# Designing a minibinder for a Streptomyces oxidoreductase

The target is an NAD(P)-dependent oxidoreductase from Streptomyces.

Target sequence: MDERALRPAVAGRDAVLSAVGAPTNKRAGIASAATRGIVRAMAAGDVRRLVAISAAPVGEVTQGEALLGRAVLWPLVRAAFRKVYADLAVMERVIAASDTDWTVVRPPRLLDRPLTGTYRTALGTGVRDGHSLSRADLAHAMLALLDGPRAVRQYVGVAY

Starting binder: DSYFDFLVFAINKNGVKIFDVEDEELYYLVFDKDKDKWIVVDEDGNEVPEGFKEFLDAINEYLKKLRKR

Predicted structure:
């Protein structure tokens, strides 16, 4: 993804919401590559506010590594940390290294269900027992987080 | 599975530009007076397919708040 293709979309805007990291079965490498272009286009246009989608398993692997001392759990963790989640971890590092006022939203399994407006959010952590979220409610949550100063440079769990 | 996974939204108080990273196409959120709601159009002004339904529901809710301010 070339930042030049993104510049016309970003110019003159106040915020960027990126869904290219949605936790679905998609092409490896797209999330991190598109995100590099997004951050560069934002810098070129002096646009600071970013809300980007990652995935709950990315956060769980990070916390789980601190808890991994048991041989039984290690193979399960490796099986759950697939190519797609590895790319999302790269994407999150790109965002964290940027100068943007970022928020990284980490939903669980995404559903094709209508907007409800009812879900839980958790700043800096995952949602306990959160297993699913509709794409419509994810979009709603991202919009709601735009004006949340506590969400700036923060990871946010969102789930039912 | 959904257009959602390829979309970047650039927002200000006047509207939303939508960039599809896969086909590198730019779309716009515009108000349709006949439908009394916000819709997505391409650069030629043609309304795009229903593939944006989930996002449109959320965006319409959000932009109602912005419009009232």
């Amino acid at each position: 993804m070339d930042e030049r293709a993104l510049r016309p979309a970003v110019a003159g805007r106040d915020a960027v919401l990126s869904a290219v990291g949605a936790p679905t079965n998609k092409r490896a490498g797209i999330a991190s590559a598109a995100t590099r272009g997004i951050v560069r286009a934002m810098a070129a246009g002096d646009v600071r506010r970013l809300v980007a989608i990652s995935a709950a398993p990315v956060g769980e692997v990070t916390q789980g590594e601190a808890l991994l001392g048991r041989a039984v759990l290690w193979p399960l963790v490796r099986a759950a940390f697939r190519k797609v989640y590895a790319d999302l971890a790269v994407m999150e590092r790109v965002i964290a290294a940027s100068d943007t006022d970022w928020t990284v939203v980490r939903p669980p399994r995404l559903l094709d269900r209508p907007l409800t407006g009812t879900y839980r959010t958790a700043l800096g952590t995952g949602v306990r027992d959160g297993h699913s979220l509709s794409r419509a409610d994810l979009a709603h949550a991202m919009l709601a987080l735009l004006d949340g100063p506590r969400a700036v440079r923060q990871y946010v769990g969102v789930a039912y | 599975d959904s257009y959602f996974d390829f979309l970047v939204f650039a927002i200000n108080k006047n509207g939303v530009k939508i960039f599809d990273v896969e086909d590198e196409e730019l779309y716009y959120l515009v108000f349709d007076k006949d439908k009394d709601k916000w819709i997505v159009v391409d650069e030629d002004g043609n309304e795009v397919p229903e593939g944006f339904k989930e996002f449109l529901d959320a965006i319409n809710e959000y932009l109602k708040k912005l419009r009232k301010r």

All structures here, and all verdicts on whether binding rises, falls or holds, come from computation rather than measurement.

## The binder's strands and helix

Q: The binder's first strand makes a backbone hydrogen bond from L7 to target A19, and its helix rests A58 on target A139 and H140. What do L7F and A58P do together?

A: They are predicted to strengthen binding, and this mutant becomes the current lead. F7 keeps the backbone bond, P58 also reaches target L143, and binder F55 now meets A139. Fuller nonpolar packing may explain the gain, though neither mutation can claim it alone.

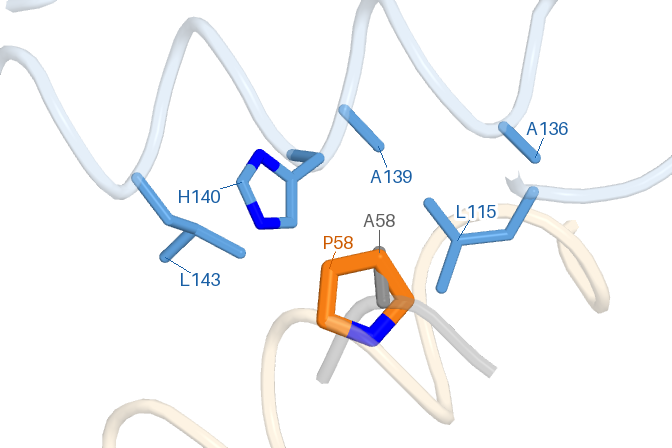
A58P beside target A139, H140 and L143, with the old side chain gray, the new one orange and target residues blue. These views use one predicted model apiece and draw its polar contacts as dashes; only those that persist from model to model count as bonds in the text.

Q: Binder F7 bonds to target A19, and F55 lies against target A139 and M142. How does F7D with F55Y fare?

A: It scores far below the current lead. D7 gains contact with target V20 and a salt bridge to R27, but Y55 leaves M142 and only grazes A139. Its hydroxyl may suit that nonpolar patch poorly.

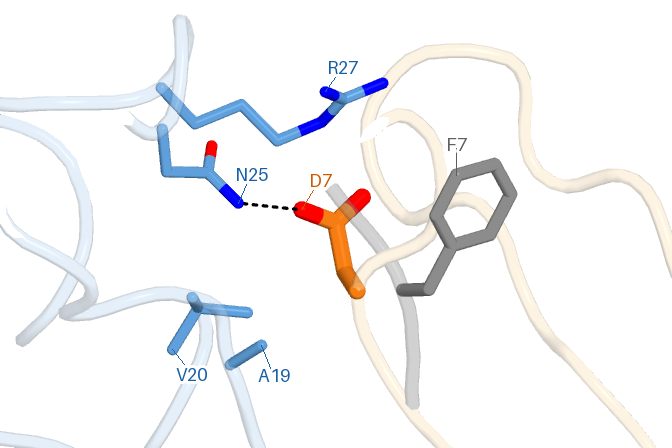
F7D near target A19, V20 and R27.

Q: On the binder's second strand, F19 covers target A5, L6 and A9. What follows from F19Y?

A: Binding is predicted to weaken. Y19 retains A5 and L6 but loses A9, suggesting that this small hydrophobic surface prefers an unadorned ring.

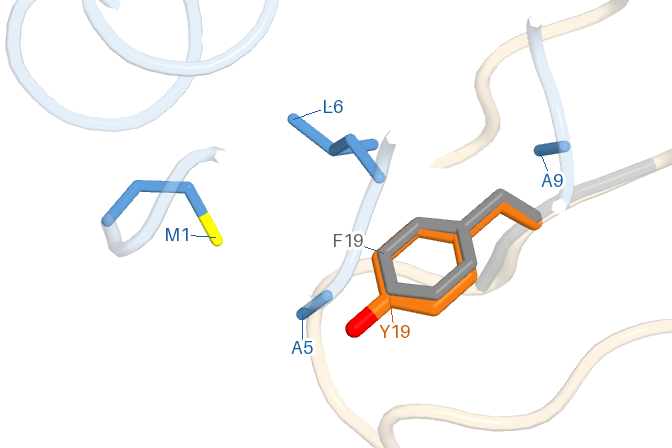
F19Y beside target A5, L6 and A9.

Q: Binder F7 engages target A19 through its backbone. Does F7M matter?

A: The mutant is less likely to bind, by the model. M7 keeps the same bond, so its own contacts offer no explanation. Elsewhere, binder F19 slips off target A9, hinting at an indirect effect.

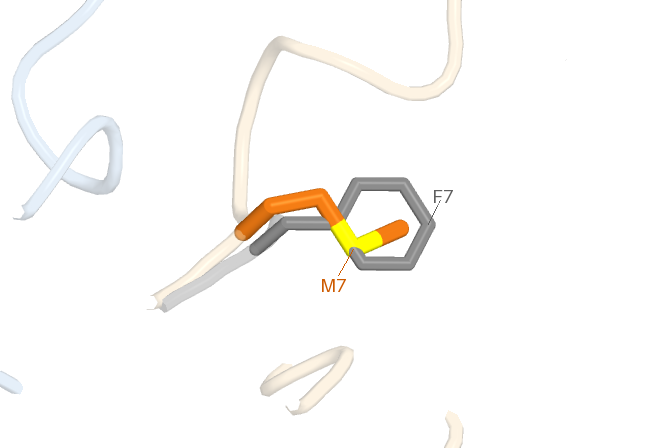
F7M, with no target residue close enough to draw.

Q: Binder L26, on the third strand, touches target A9, while F55 touches A139 and M142. What about L26I with F55Y?

A: This pair is predicted to diminish binding. I26 adds target P8, while Y55 trades M142 for R135. Tyrosine again seems unable to sit as phenylalanine does, though I26 may share the blame.

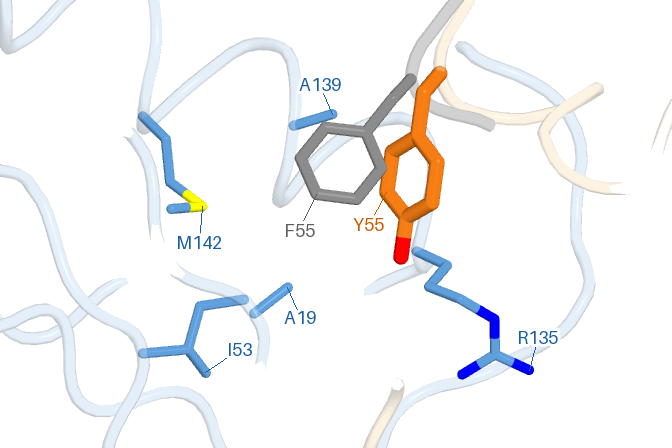
F55Y among target R135, A139 and M142.

Q: Binder F19 covers target A5, L6 and A9, and F55 covers A139 and M142. What happens with F19W and F55I?

A: The mutant is predicted to bind far more weakly. W19 loses A9 and I55 loses M142. Both remain hydrophobic, so shape probably matters as well.

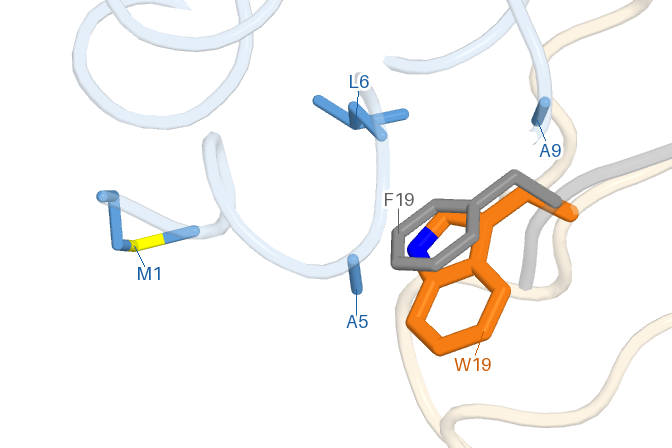
F19W beside target A5, L6 and A9.

## Polar contacts and their nonpolar neighbors

Q: Binder N12 hydrogen-bonds to target R13 and the G12 backbone. Binder E54 touches target A136 and pairs with R135, near the like-charged D112. How do N12D and E54V fare?

A: Together they score far below the current lead. D12 exchanges its hydrogen bonds for a salt bridge to R13, and V54 keeps only A136. Aspartate lacks asparagine's donor group and valine cannot pair with arginine, so either could be costly.

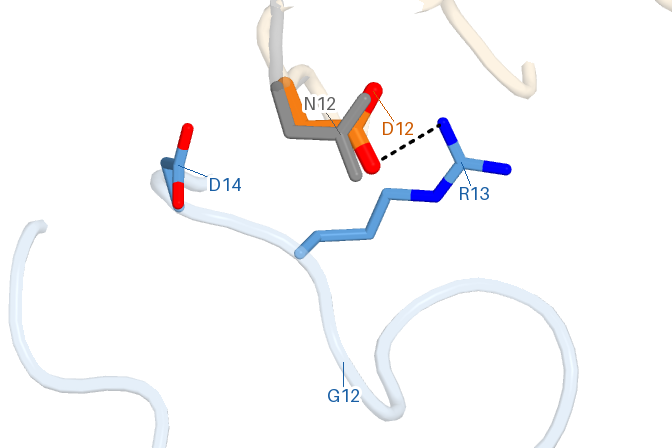
N12D beside target G12, R13 and D14.

Q: Binder F55 meets target A139 and M142, while Y62 lies on L143, L146 and D147 and hydrogen-bonds to that aspartate. What do F55Y and Y62L do?

A: They make the binder much less likely to bind, by the model, and no reliable placement emerges. Leucine cannot supply tyrosine's hydrogen bond, which may compound a poor fit at position 55.

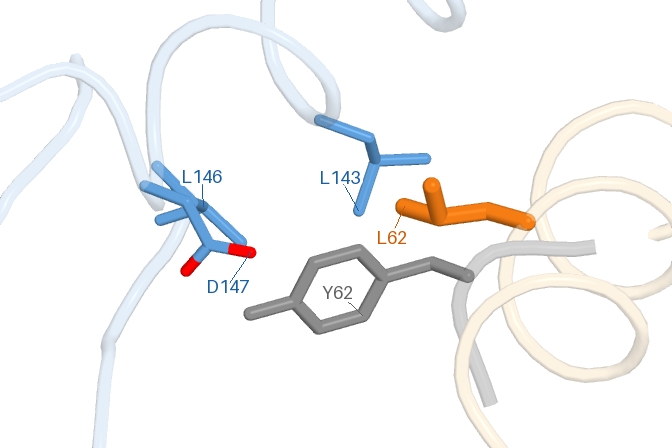
Y62L overlaid on the earlier design's pose, near target L143, L146 and D147.

Q: Binder F7 bonds to target A19, and F19 rests on A5, L6 and A9. What comes of F7M with F19G?

A: Predicted binding weakens sharply, and the binder's position becomes uncertain. F7M alone cost less, so glycine probably adds harm by removing the ring and loosening the strand.

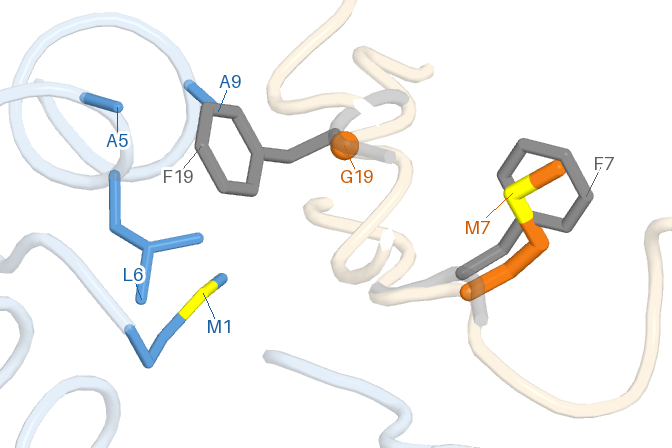
F7M and F19G, shown with target A5, L6 and A9.

Q: Binder N12 bonds to target G12 and R13, and L26 touches A9. How does N12D with L26F compare?

A: It scores below the current lead. F26 still touches A9, and D12 again trades hydrogen bonds for a salt bridge to R13. That trade looks unfavorable, perhaps partly because target D14 is also nearby.

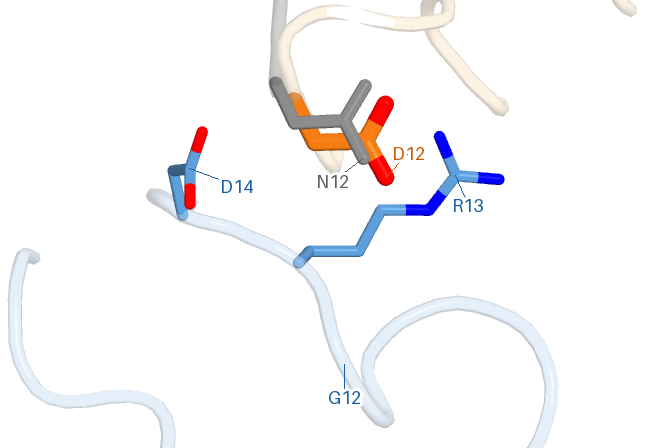
N12D next to target G12, R13 and D14.

Q: Binder loop residue D5 hydrogen-bonds to target T24, as N12 does to G12 and R13. What about D5N with N12L?

A: The mutant is predicted to bind much more weakly, with no trustworthy arrangement to inspect. Leucine's side chain cannot hydrogen-bond, a plausible cause, but the loss of D5's charge may also count.

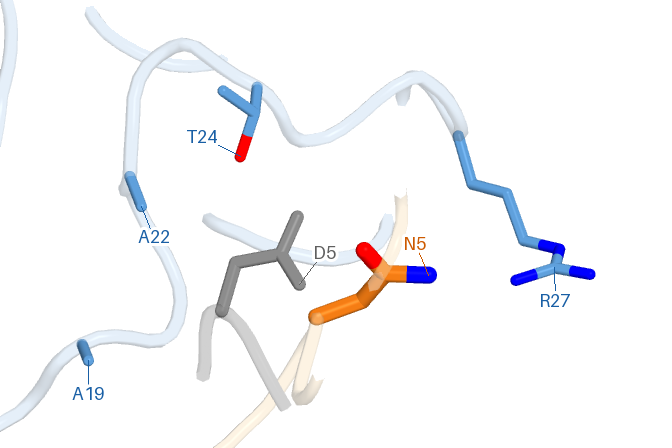
D5N near target A22, T24 and R27.

Q: Binder F19 covers target A5, L6 and A9, while E54 touches A136 and pairs with R135. What do F19Y and E54D bring?

A: They are predicted to diminish binding. Y19 loses A9 again, and the shorter D54 keeps the salt bridge but leaves A136. F19Y alone was unfavorable, so D54's share is unclear.

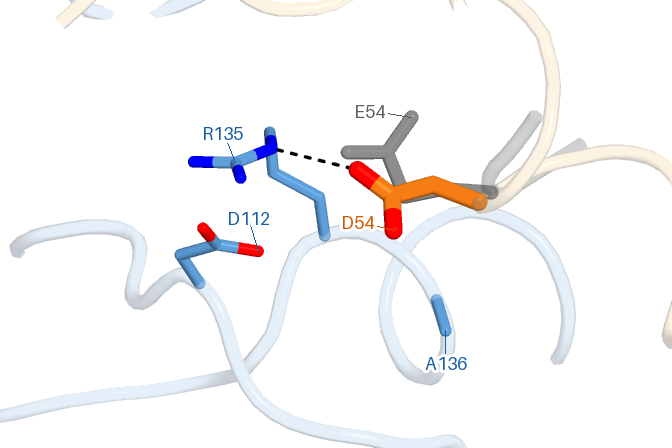
E54D among target D112, R135 and A136.

## Around the target's first helix and L143

Q: Binder K17 bonds to the backbone of target P8 and lies against A9 and the like-charged R13. Binder I59 touches target L143. How do K17R and I59L fare?

A: The mutant is predicted to bind more tightly and becomes the current lead. R17 adds a backbone partner in target A11, L59 keeps L143, and binder K65 gains a salt bridge to D147. Arginine's extra donors may help, although the two mutations were not separated.

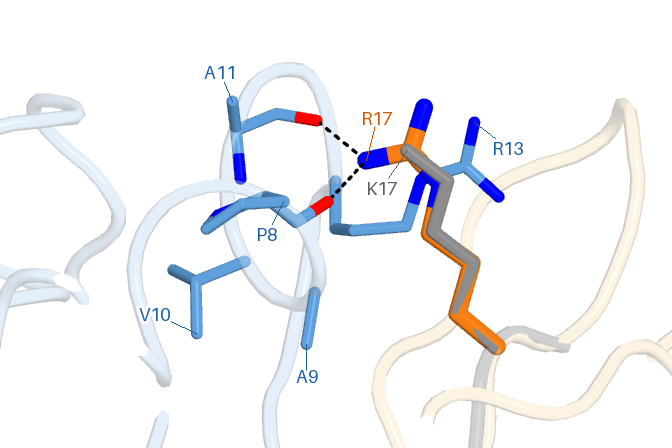
K17R near target P8, A9, A11 and R13.

Q: N60, on the binder's helix, has no consistent contact with the target. What does N60S do?

A: It is predicted to boost binding and is carried forward into the current lead. S60 has no regular partner either. Binder D5 gains packing against target T24 while S2 and F6 lose contacts, but none of this clearly explains the gain.

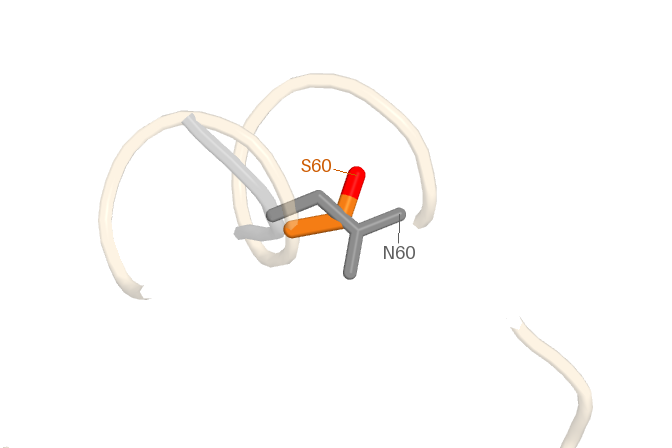
N60S, with no target residue close enough to draw.

## The binder's N-terminus and packing surfaces

Q: Binder D1 has no lasting target contact, and V8 touches target I38. What follows from D1W and V8L?

A: The pair scores below the current lead. W1 reaches target V77, F81 and R109, and L8 adds V16 and S18, but binder D5 loses T24. The added bulk may displace the loop, offsetting the new packing.

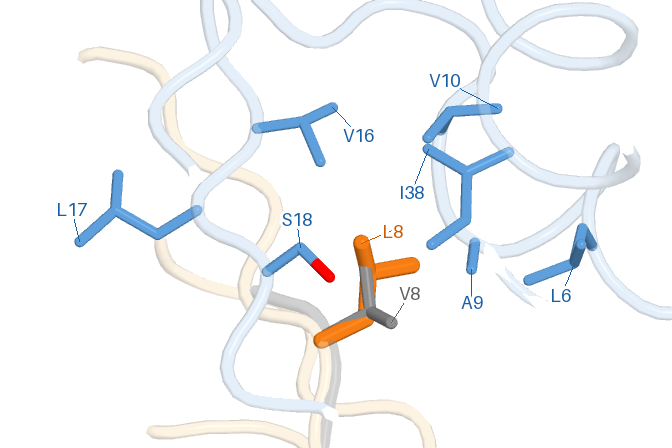
V8L among target V16, S18 and I38.

Q: Binder I11 pairs its backbone with target D14 and A15 and rests against A15. How does I11R fare?

A: Binding is predicted to weaken greatly. R11 keeps the backbone bonds, touches target L146 and forms salt bridges with D14 and D147. Yet packing on A15 disappears, and binder F9's side chain leaves target L17. The site apparently prefers a compact hydrophobic residue.

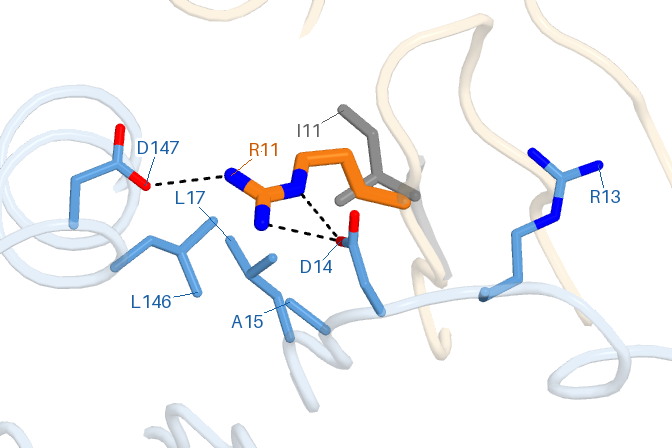
I11R near target D14, A15, L146 and D147.

Q: Binder F19 covers target A5, L6 and A9, and L26 now touches P8 and A9. What about F19Y with L26M?

A: The mutant is less likely to bind, by the model. Y19 gives up A9 and M26 gives up P8, probably thinning the coverage of this target helix. F19Y could account for the decline by itself.

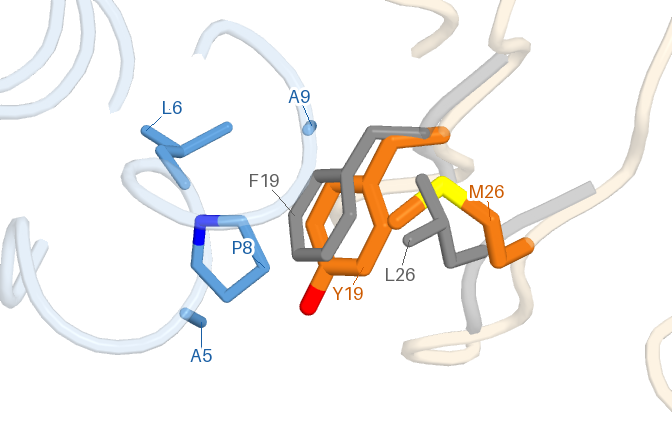
F19Y and L26M beside target A5, L6, P8 and A9.

Q: Binder F6 only brushes target V20 and I30, while E54 lies against R135 and A136. What do F6G and E54D do?

A: They are predicted to weaken binding. G6 gains a backbone bond to target A19 and D54 a salt bridge to R135, but binder F55 loses M142 and P58 loses L143. A slightly shifted helix may cost more than the polar gains repay.

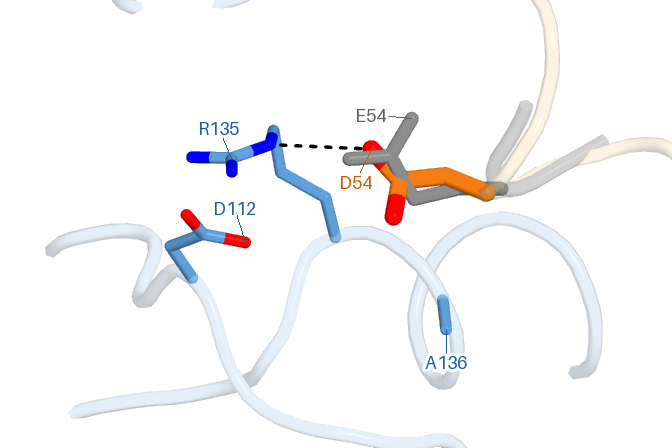
E54D beside target D112, R135 and A136.

Q: Binder F9 meets target L17 through both backbone and side chain, and F55 now touches A19, A139, M142 and L143. How does F9M with F55Y fare?

A: It scores far below the current lead. M9 keeps only the backbone bonding, and Y55 touches just R135 and A139. Losing hydrophobic packing at both sites is the likely cause.

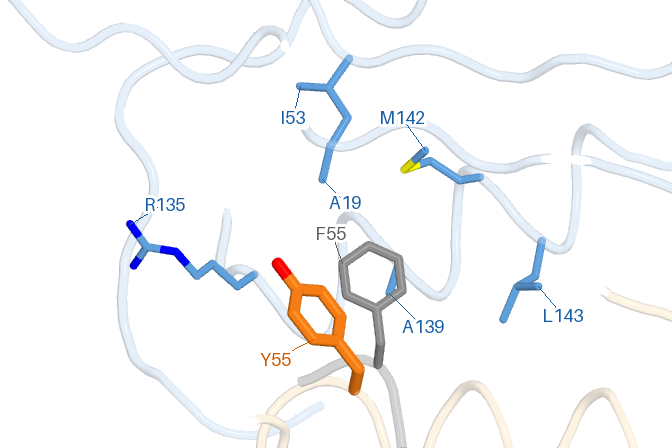
F55Y among target A19, R135, A139, M142 and L143.

## What this target wants

The best design carries L7F, A58P, K17R, I59L and N60S, and is predicted to bind far more tightly than the starting binder.

Final binder: DSYFDFFVFAINKNGVRIFDVEDEELYYLVFDKDKDKWIVVDEDGNEVPEGFKEFLDPLSEYLKKLRKR

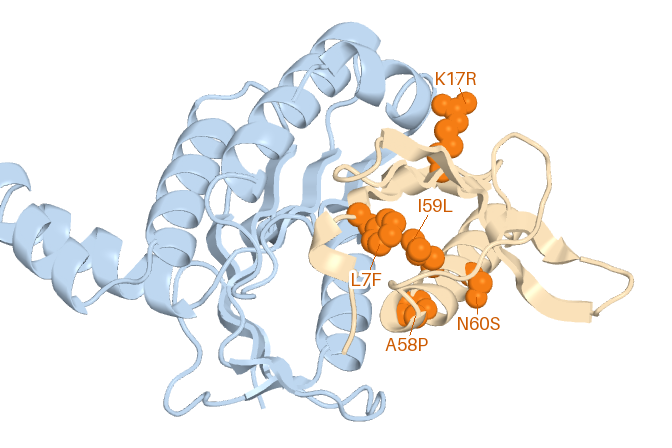
The final complex, with the target pale blue, the binder pale orange and side chains that differ from the start as orange spheres.

The predictions favor a binder strand that pairs through F7, F9 and I11 with target A19, L17, A15 and D14, keeping hydrophobic side chains at those binder positions. They favor phenylalanine at 19 over target A5, L6 and A9, supported by L26. On the binder's helix, they favor F55, P58 and L59 against the nonpolar patch around target A139, M142 and L143, although those choices were only tested in combinations.

Around this packing, the preferred binder offers hydrogen bonds from D5 to target T24, N12 to G12 and R13, R17 to the P8 and A11 backbone, and Y62 to D147. Serine at 60 is favored for reasons that remain unclear.

The predictions discourage replacing F19 or F55, even with tyrosine, putting methionine at 7 or arginine at 11, and giving up N12's amide. Mutants that gain a salt bridge while losing established packing or hydrogen bonds repeatedly score below the lead.